# Tuning a minibinder against a DUF7674 domain-containing protein

The target is a DUF7674 domain-containing protein from Thalassotalea marina.

Target sequence: MFPELTAKMAVHEDFMTTSKMEVFAQATTNAIAEGQLTTASKYLSFIDNKLNTVSAQAYEYIDVYYVEHLFWRANKATCQHGWPLLSKQLQQLYMDFHGKAACD

Starting binder: QSEDEVPSVSVLYDALLELMILFAALVGKSTSEVRKVLAENLREVEEEMERYARRRARRLKRRRR

Predicted starting complex, target first:
């Protein structure tokens, strides 16, 4: 549970879940860029656990709107610091779409 | 081949419901009205599904950073 994200999520109506997923991905990337690596790890762990329990279509929504969006407009240092925080499942989803690790 | 086709409306609707529950859990909100909110906003939900269909079509392309 991450009440600090409430205001960022409230920008979108409750049913705009794919937009909220991209907000969450950007919040994760921003936490890494700001050196808040424990916070970023908690966000990534939340998503990683959800991927294990959701339906195939919800899995796809998370893949498309969260994982694909990770490191959007991030500088090289952010990508290098953030990449090791991703689980193997998240790293594989990222590489399946982007063709390479974020740190490459 | 079926992995390349857009899922049915009912499958997409159920997945959006799952995501609403996910975001309620994320920030510690109640999930009691989730189905009602989706049903009351069907036009906007259909627009979200259309955005998803366009994003899925672009998925074969690399995302720039």
């Amino acid at each position: 549970m991450f009440p600090e994200l409430t205001a960022k999520m409230a920008v979108h109506e409750d049913f705009m879940t794919t937009s909220k997923m991209e907000v969450f991905a950007q919040a994760t990337t921003n936490a890494i860029a700001e050196g808040q690596l424990t916070t970023a790890s908690k966000y990534l762990s939340f998503i990683d656990n959800k991927l294990n329990t959701v339906s195939a279509q919800a899995y796809e929504y998370i893949d498309v709107y969260y994982v694909e969006h990770l490191f959007w407009r991030a500088n090289k240092a952010t990508c290098q610091h953030g990449w090791p925080l991703l689980s193997k499942q998240l790293q594989q989803l990222y590489m399946d779409f982007h063709g390479k690790a974020a740190c490459d | 081949q079926s992995e390349d086709e857009v899922p049915s409306v009912s499958v997409l609707y159920d997945a959006l419901l799952e995501l609403m529950i996910l975001f309620a859990a994320l920030v510690g909100k109640s999930t009691s009205e989730v189905r009602k909110v989706l049903a009351e906003n069907l036009r906007e939900v259909e627009e979200e599904m259309e955005r998803y269909a366009r994003r899925r079509a672009r998925r074969l392309k690399r995302r720039r950073r």

All structures and binding outcomes here are predicted, and none has been measured.

## 1. What does Leu22Asp do in the binder's first helix?

It is predicted to impair binding severely, so the starting design remains the current lead. Binder Leu22 rests against target Met21, Phe46 and Lys50, whereas the mutant has no reliable docked arrangement. Burying a carboxylate in this greasy patch probably costs more than the nearby lysine can repay.

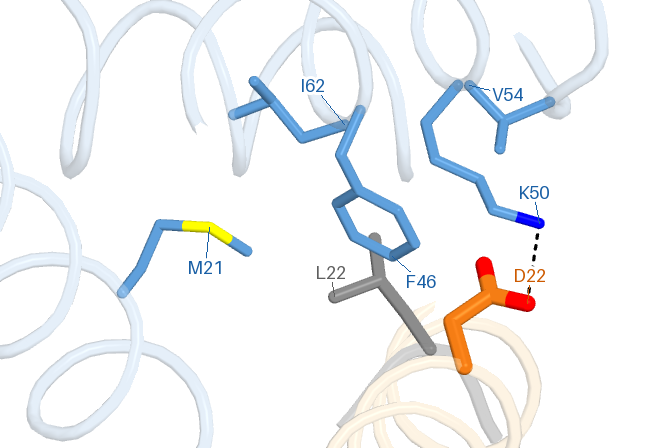
Leu22Asp near target Met21, Phe46 and Lys50, with the old side chain gray, the new one orange and target residues blue. Dashes in these pictures mark polar contacts in a single prediction; the discussion ignores those that don't recur across predictions.

## 2. How does Val11Arg/Gly28Leu fare?

This mutant ranks far worse and is dropped. In the current lead, Val11 in the first helix meets target Gln57, and loop residue Gly28 grazes target Met1. The mutant cannot be placed with confidence. Either a long charged side chain or the loss of a flexible glycine could be responsible.

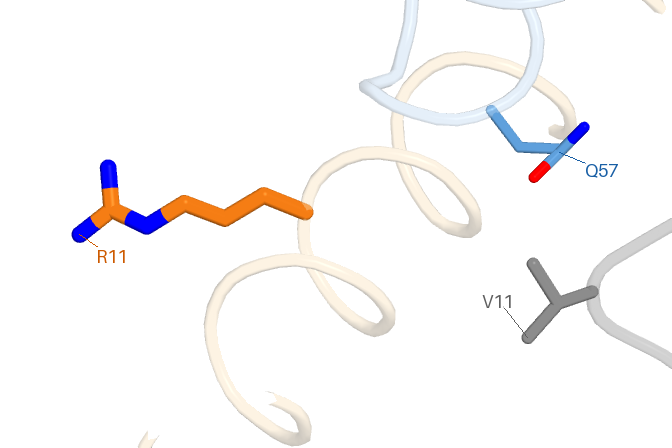
Val11Arg beside target Gln57, with the mutant overlaid on the earlier pose.

## 3. What comes of Phe23Leu/Arg65Ile?

The modelled interaction gets stronger, and both mutations enter the current lead. Binder Leu23 touches the same target residues as the phenylalanine did: Met9, Thr17, Lys20 and Met21. Position 65, at the binder's end, makes no lasting contact in either form. A smaller aliphatic side chain may fit the methionine-lined patch more comfortably, but neither mutation is tested alone.

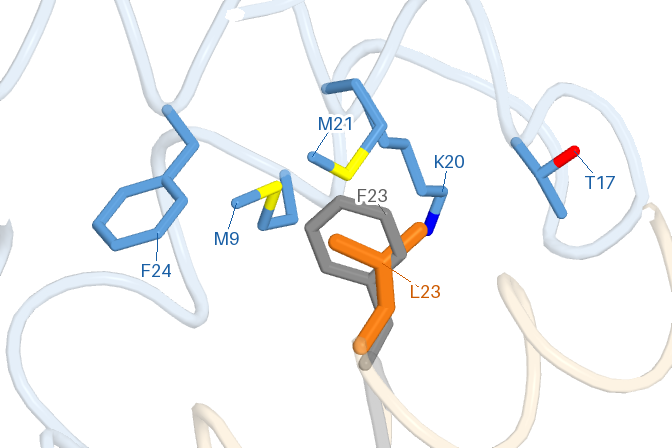
Phe23Leu among target Met9, Thr17, Lys20, Met21 and Phe24.

## 4. Where does Met20Val/Glu33Ile rank?

It ranks far worse than the current lead. Binder Met20 reaches target Asp14 and Thr17, while valine keeps only Thr17. Position 33, in the binder's second helix, stays out of steady contact. Both new side chains branch at the beta carbon, which may strain the helices, though their effects cannot be separated.

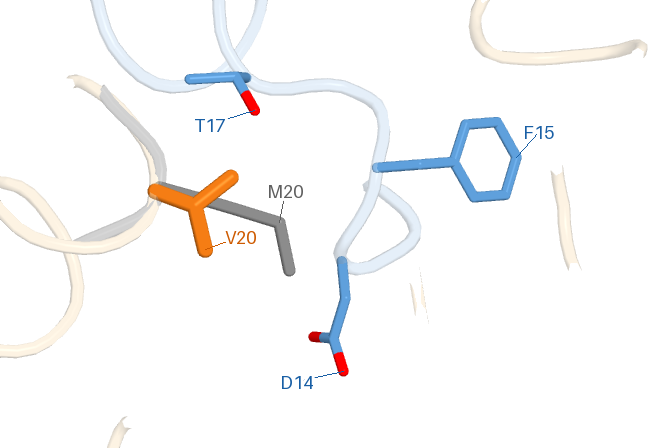
Met20Val beside target Asp14, Phe15 and Thr17.

## 5. What happens with Glu18Gln?

The result is a large predicted loss. Binder Glu18 hydrogen-bonds to both the backbone and side chain of target Ser55 and lies against Ala58. Glutamine holds no steady contact, despite its similar size. The site seems to need a carboxylate, whose two oxygens can both accept hydrogen bonds.

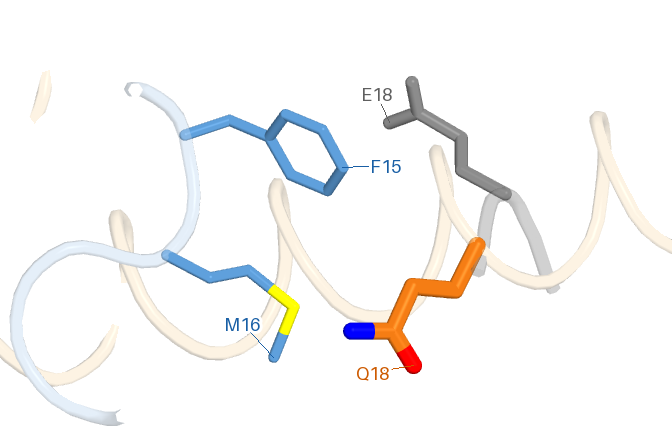
Glu18Gln with target Phe15 and Met16, the old binder overlaid on the new pose.

## 6. How does Leu16Phe/Leu19Ile affect the interaction?

The modelled interaction gets weaker. Binder Phe16 keeps target Tyr61 and adds Thr17, while binder Ile19 adds target Ile62 to the leucine's partners. However, binder Ala15 loses target Tyr61, and binder Met20 trades target Thr17 for Phe15. The new shapes may disturb how the first helix sits, so touching more residues need not mean fitting better.

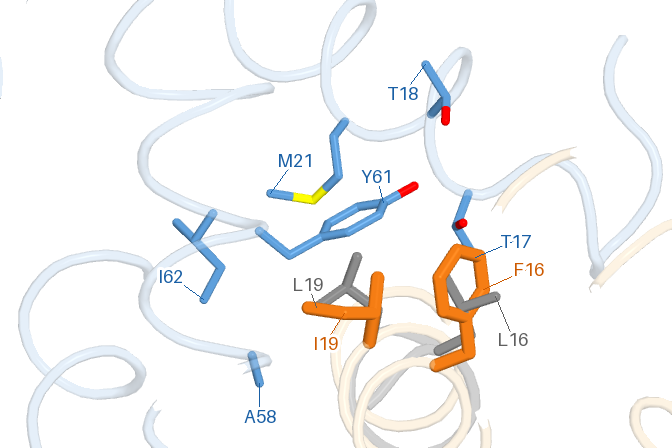
Leu16Phe/Leu19Ile with target Thr17, Met21, Ala58, Tyr61 and Ile62.

## 7. What does Tyr52Val do in the second helix?

It is computed to be highly unfavorable. Binder Tyr52 hydrogen-bonds to target Gln57 and nestles against Tyr61 and Tyr65. Valine still meets both target tyrosines and picks up Thr18, but loses Gln57. A short, branched side chain is probably a poor substitute for a broad ring on this aromatic surface.

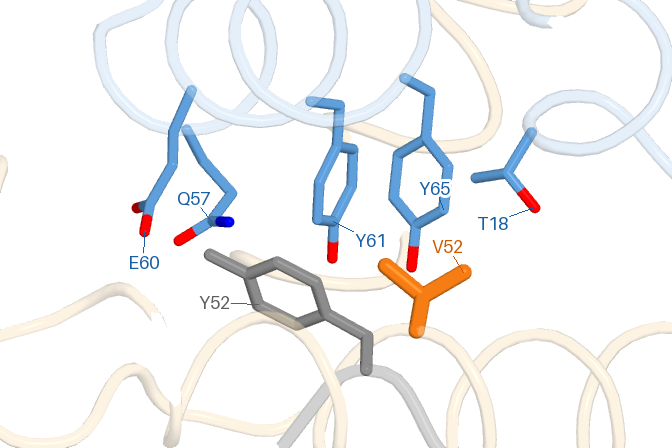
Tyr52Val near target Thr18, Gln57, Tyr61 and Tyr65.

## 8. What is the effect of Glu18Ala/Arg56Trp?

The pair is predicted to impair binding greatly, and no dependable complex emerges. Alanine cannot make the hydrogen bonds from binder Glu18 to target Ser55, while binder Arg56 has no stable contact to lose. Given Glu18Gln, the missing carboxylate is a likely cause, although the bulky tryptophan may contribute.

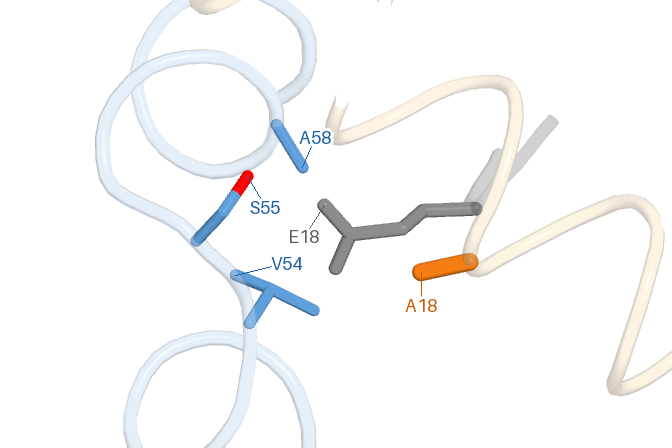
Glu18Ala by target Val54, Ser55 and Ala58, with the mutant superimposed on the earlier pose.

## 9. How does Leu26Tyr/Glu48Asn compare with the current lead?

It ranks far worse, and its position on the target is uncertain. Binder Leu26 sits among target Phe2, Leu5, Phe24 and Phe46, sharing a backbone hydrogen bond with Phe2. Binder Glu48 hydrogen-bonds to target Thr18. Tyrosine may be too large and polar for the pocket, and asparagine may fall short of the threonine.

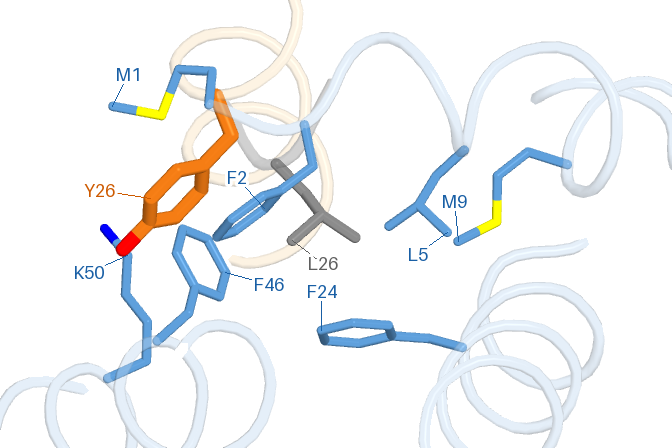
Leu26Tyr among target Phe2, Leu5, Phe24 and Phe46, with the mutant placed on the earlier pose.

## 10. What happens with Met20Ala?

This mutation is predicted to improve binding and joins the current lead. Alanine gives up target Asp14 and only brushes Thr17. Elsewhere, the backbone of binder Leu12 gains a hydrogen bond to target Tyr61, and binder Leu16 and Leu19 reach target Thr17 and Ile62, respectively. A small, helix-friendly residue may let the helix settle in a way that branched valine would not.

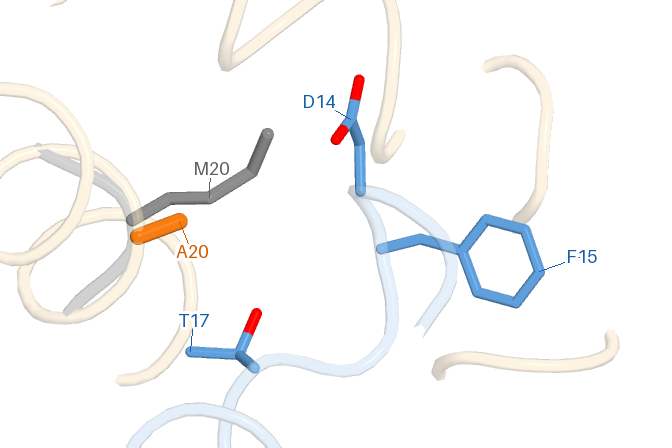
Met20Ala beside target Asp14, Phe15 and Thr17.

## 11. What comes of Val27Leu/Tyr52Phe?

Predicted binding is essentially unchanged, so the current lead stays. Binder Leu27 extends from target Leu5 to Thr6 and Met9. Binder Phe52 loses the hydrogen bond to target Gln57 but keeps the ring contacts and adds Glu60 and Val64. The ring appears to matter more than the hydroxyl, unless the two mutations offset each other.

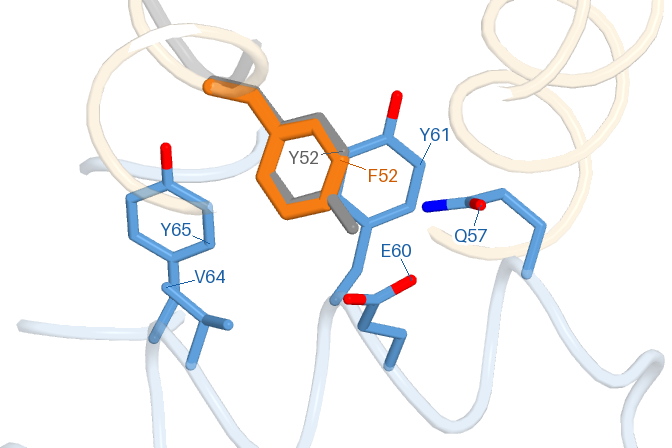
Tyr52Phe with target Gln57, Glu60, Tyr61, Val64 and Tyr65.

## 12. How does Leu16Tyr fare?

It brings a predicted loss. Binder Tyr16 retains target Thr17 and Tyr61, touches Thr18, and hydrogen-bonds to the backbone of Phe15 and Thr17. Meanwhile, binder Glu48 loses its packing against target Thr18 and its bond to that residue's backbone. The tyrosine may be competing for a site that the glutamate already serves.

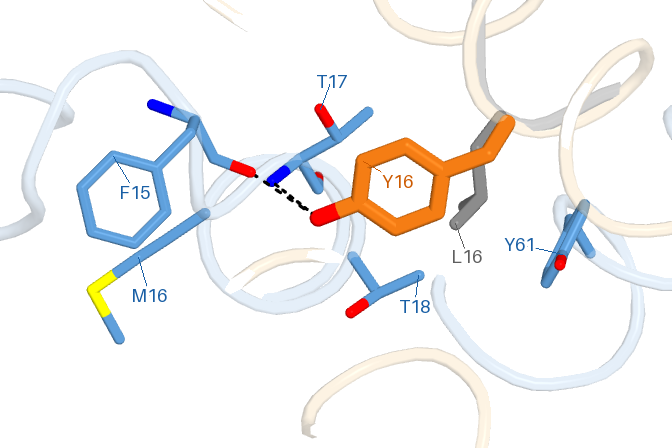
Leu16Tyr near target Phe15, Thr17, Thr18 and Tyr61.

## 13. What does Leu19Ala/Leu22Tyr do?

The modelled interaction gets much weaker, with no trustworthy placement of the binder. In the current lead, Leu19 contacts target Thr17, Met21, Tyr61 and Ile62, and Leu22 contacts target Phe46 and Lys50. Alanine could leave a cavity and tyrosine could crowd its site, but their shares of the loss are unknown.

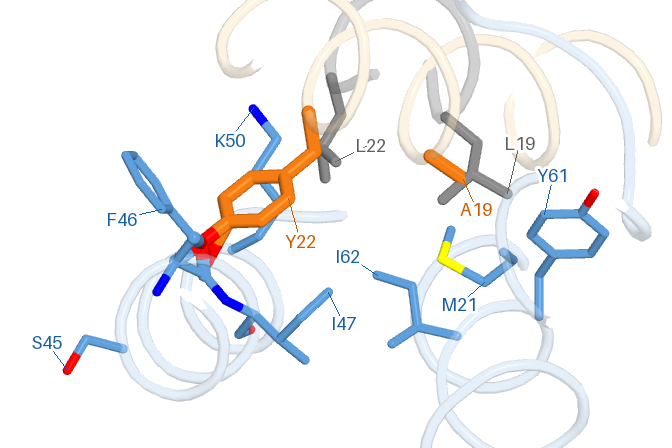
Leu19Ala/Leu22Tyr with target Met21, Phe46, Lys50, Tyr61 and Ile62.

## 14. Where does Leu19Ile/Tyr52Phe rank?

This mutant ranks worse. Binder Ile19 keeps the leucine's partners and adds target Ala58, while binder Phe52 again exchanges the bond to target Gln57 for wider packing. The contacts offer no clear explanation. Since Tyr52Phe appears in a neutral mutant and Leu19Ile in another unfavorable one, isoleucine's branching is the likelier cause.

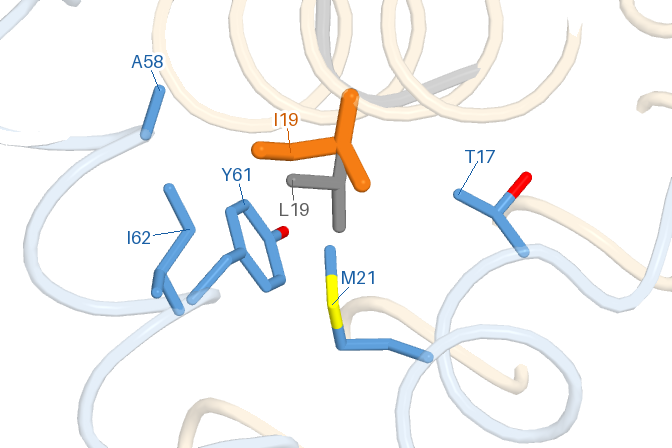
Leu19Ile among target Thr17, Met21, Ala58, Tyr61 and Ile62.

## 15. What is the effect of Ala15Ile?

A large predicted loss follows. Binder Ala15 tucks against target Gln57, Ala58 and Tyr61, but isoleucine retains only Gln57. Binder Val11 and Leu12 also lose that glutamine, and the bond from Leu12 to target Tyr61 disappears. The added bulk probably wedges this end of the helix away.

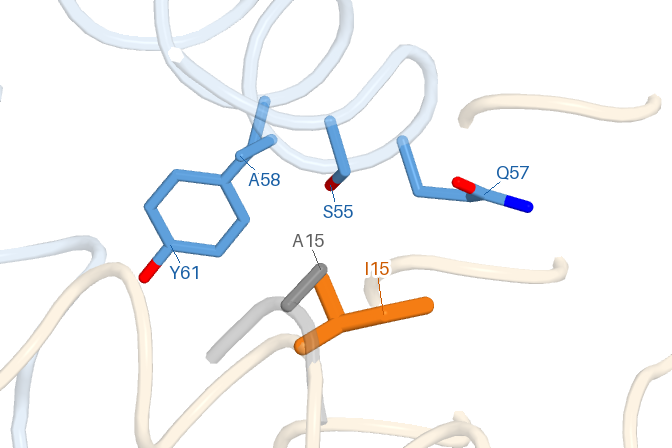
Ala15Ile beside target Ser55, Gln57, Ala58 and Tyr61.

## 16. How does Glu44Gly/Glu48Gly affect the interaction?

The pair is computed to be unfavorable. Binder Glu44 leans on target Phe15, which glycine hardly reaches. Binder Glu48 hydrogen-bonds to the backbone of target Thr17 and Thr18 and to the Thr18 side chain, and all of this is lost. Two glycines may also loosen the second helix.

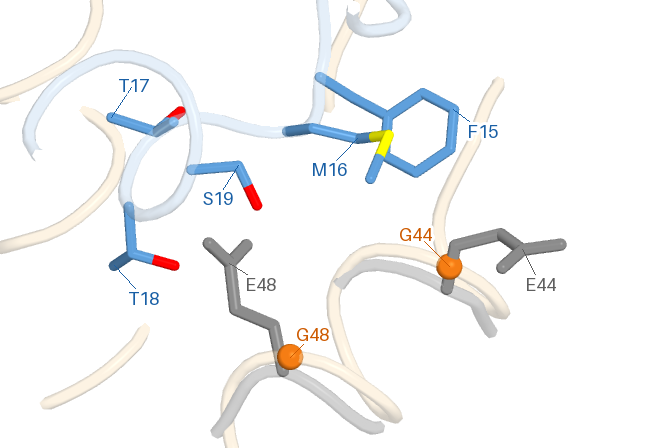
Glu44Gly/Glu48Gly along target Phe15, Met16, Thr17, Thr18 and Ser19.

## 17. What happens with Val11Ala/Val27Leu?

The mutant ranks far worse and is set aside. Binder Ala11 only skims target Gln57, where valine makes steady contact, and binder Leu12 loses its bond to target Tyr61. Binder Leu27 keeps target Leu5 and adds Met9. Because Val27Leu also occurs in a neutral mutant, suspicion falls on Val11Ala, though it is not isolated.

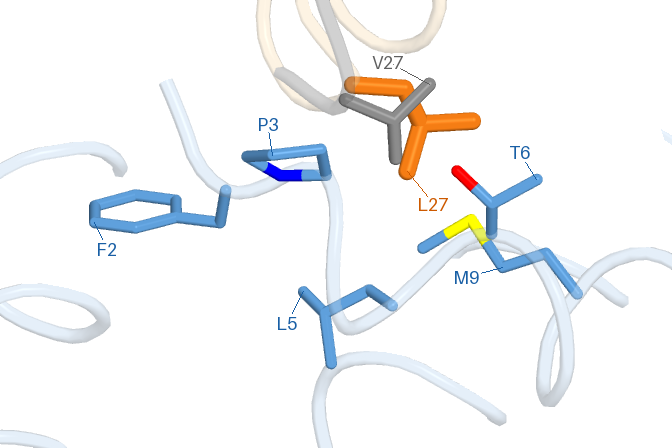
Val27Leu near target Phe2, Leu5, Thr6 and Met9.

## What the target wants from a binder

The best design is mutant 10, which carries Met20Ala/Phe23Leu/Arg65Ile. It ranks far better than the start, and its interface is confidently predicted.

Final binder: QSEDEVPSVSVLYDALLELAILLAALVGKSTSEVRKVLAENLREVEEEMERYARRRARRLKRRRI

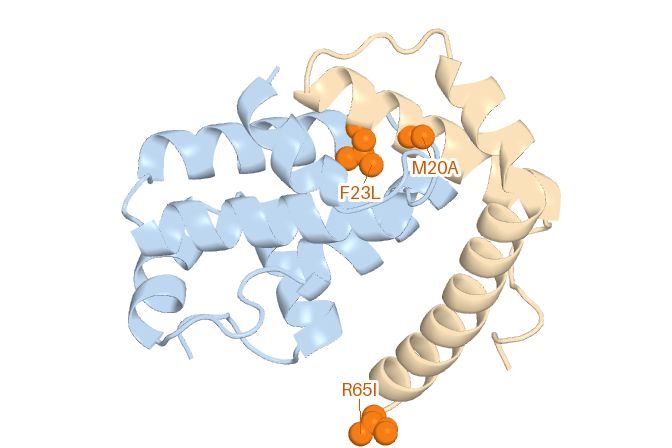
The final complex, with the target pale blue, the binder pale orange and the side chains of Met20Ala/Phe23Leu/Arg65Ile as orange spheres.

The predictions favor a first helix that presents leucines at binder positions 16, 19, 22, 23 and 26 to the target's largely hydrophobic face. They favor alanine at 15 and 20, apparently for close approach, and probably valine at 11 against target Gln57. Binder Glu18 supplies a polar anchor at target Ser55 that even glutamine does not replace.

On the second helix, they favor an aromatic ring at 52 against target Tyr61 and Tyr65, and keeping the glutamate pair at 44 and 48 beside target Phe15, Thr17 and Thr18. Binder Arg55 and Arg59 form modelled salt bridges with the target's acidic patch of Glu22, Asp63 and Glu68, though no mutant tests them.

The clearest things to avoid in the binder are a negative charge at 22, bulk at 15, tyrosine at 16, and loss of the carboxylate at 18 or the ring at 52. Paired mutations also caution against beta-branched residues at 19 and 20 and tyrosine at 22 or 26. Overall, the predictions favor side chains that fit without displacing their neighbors' contacts.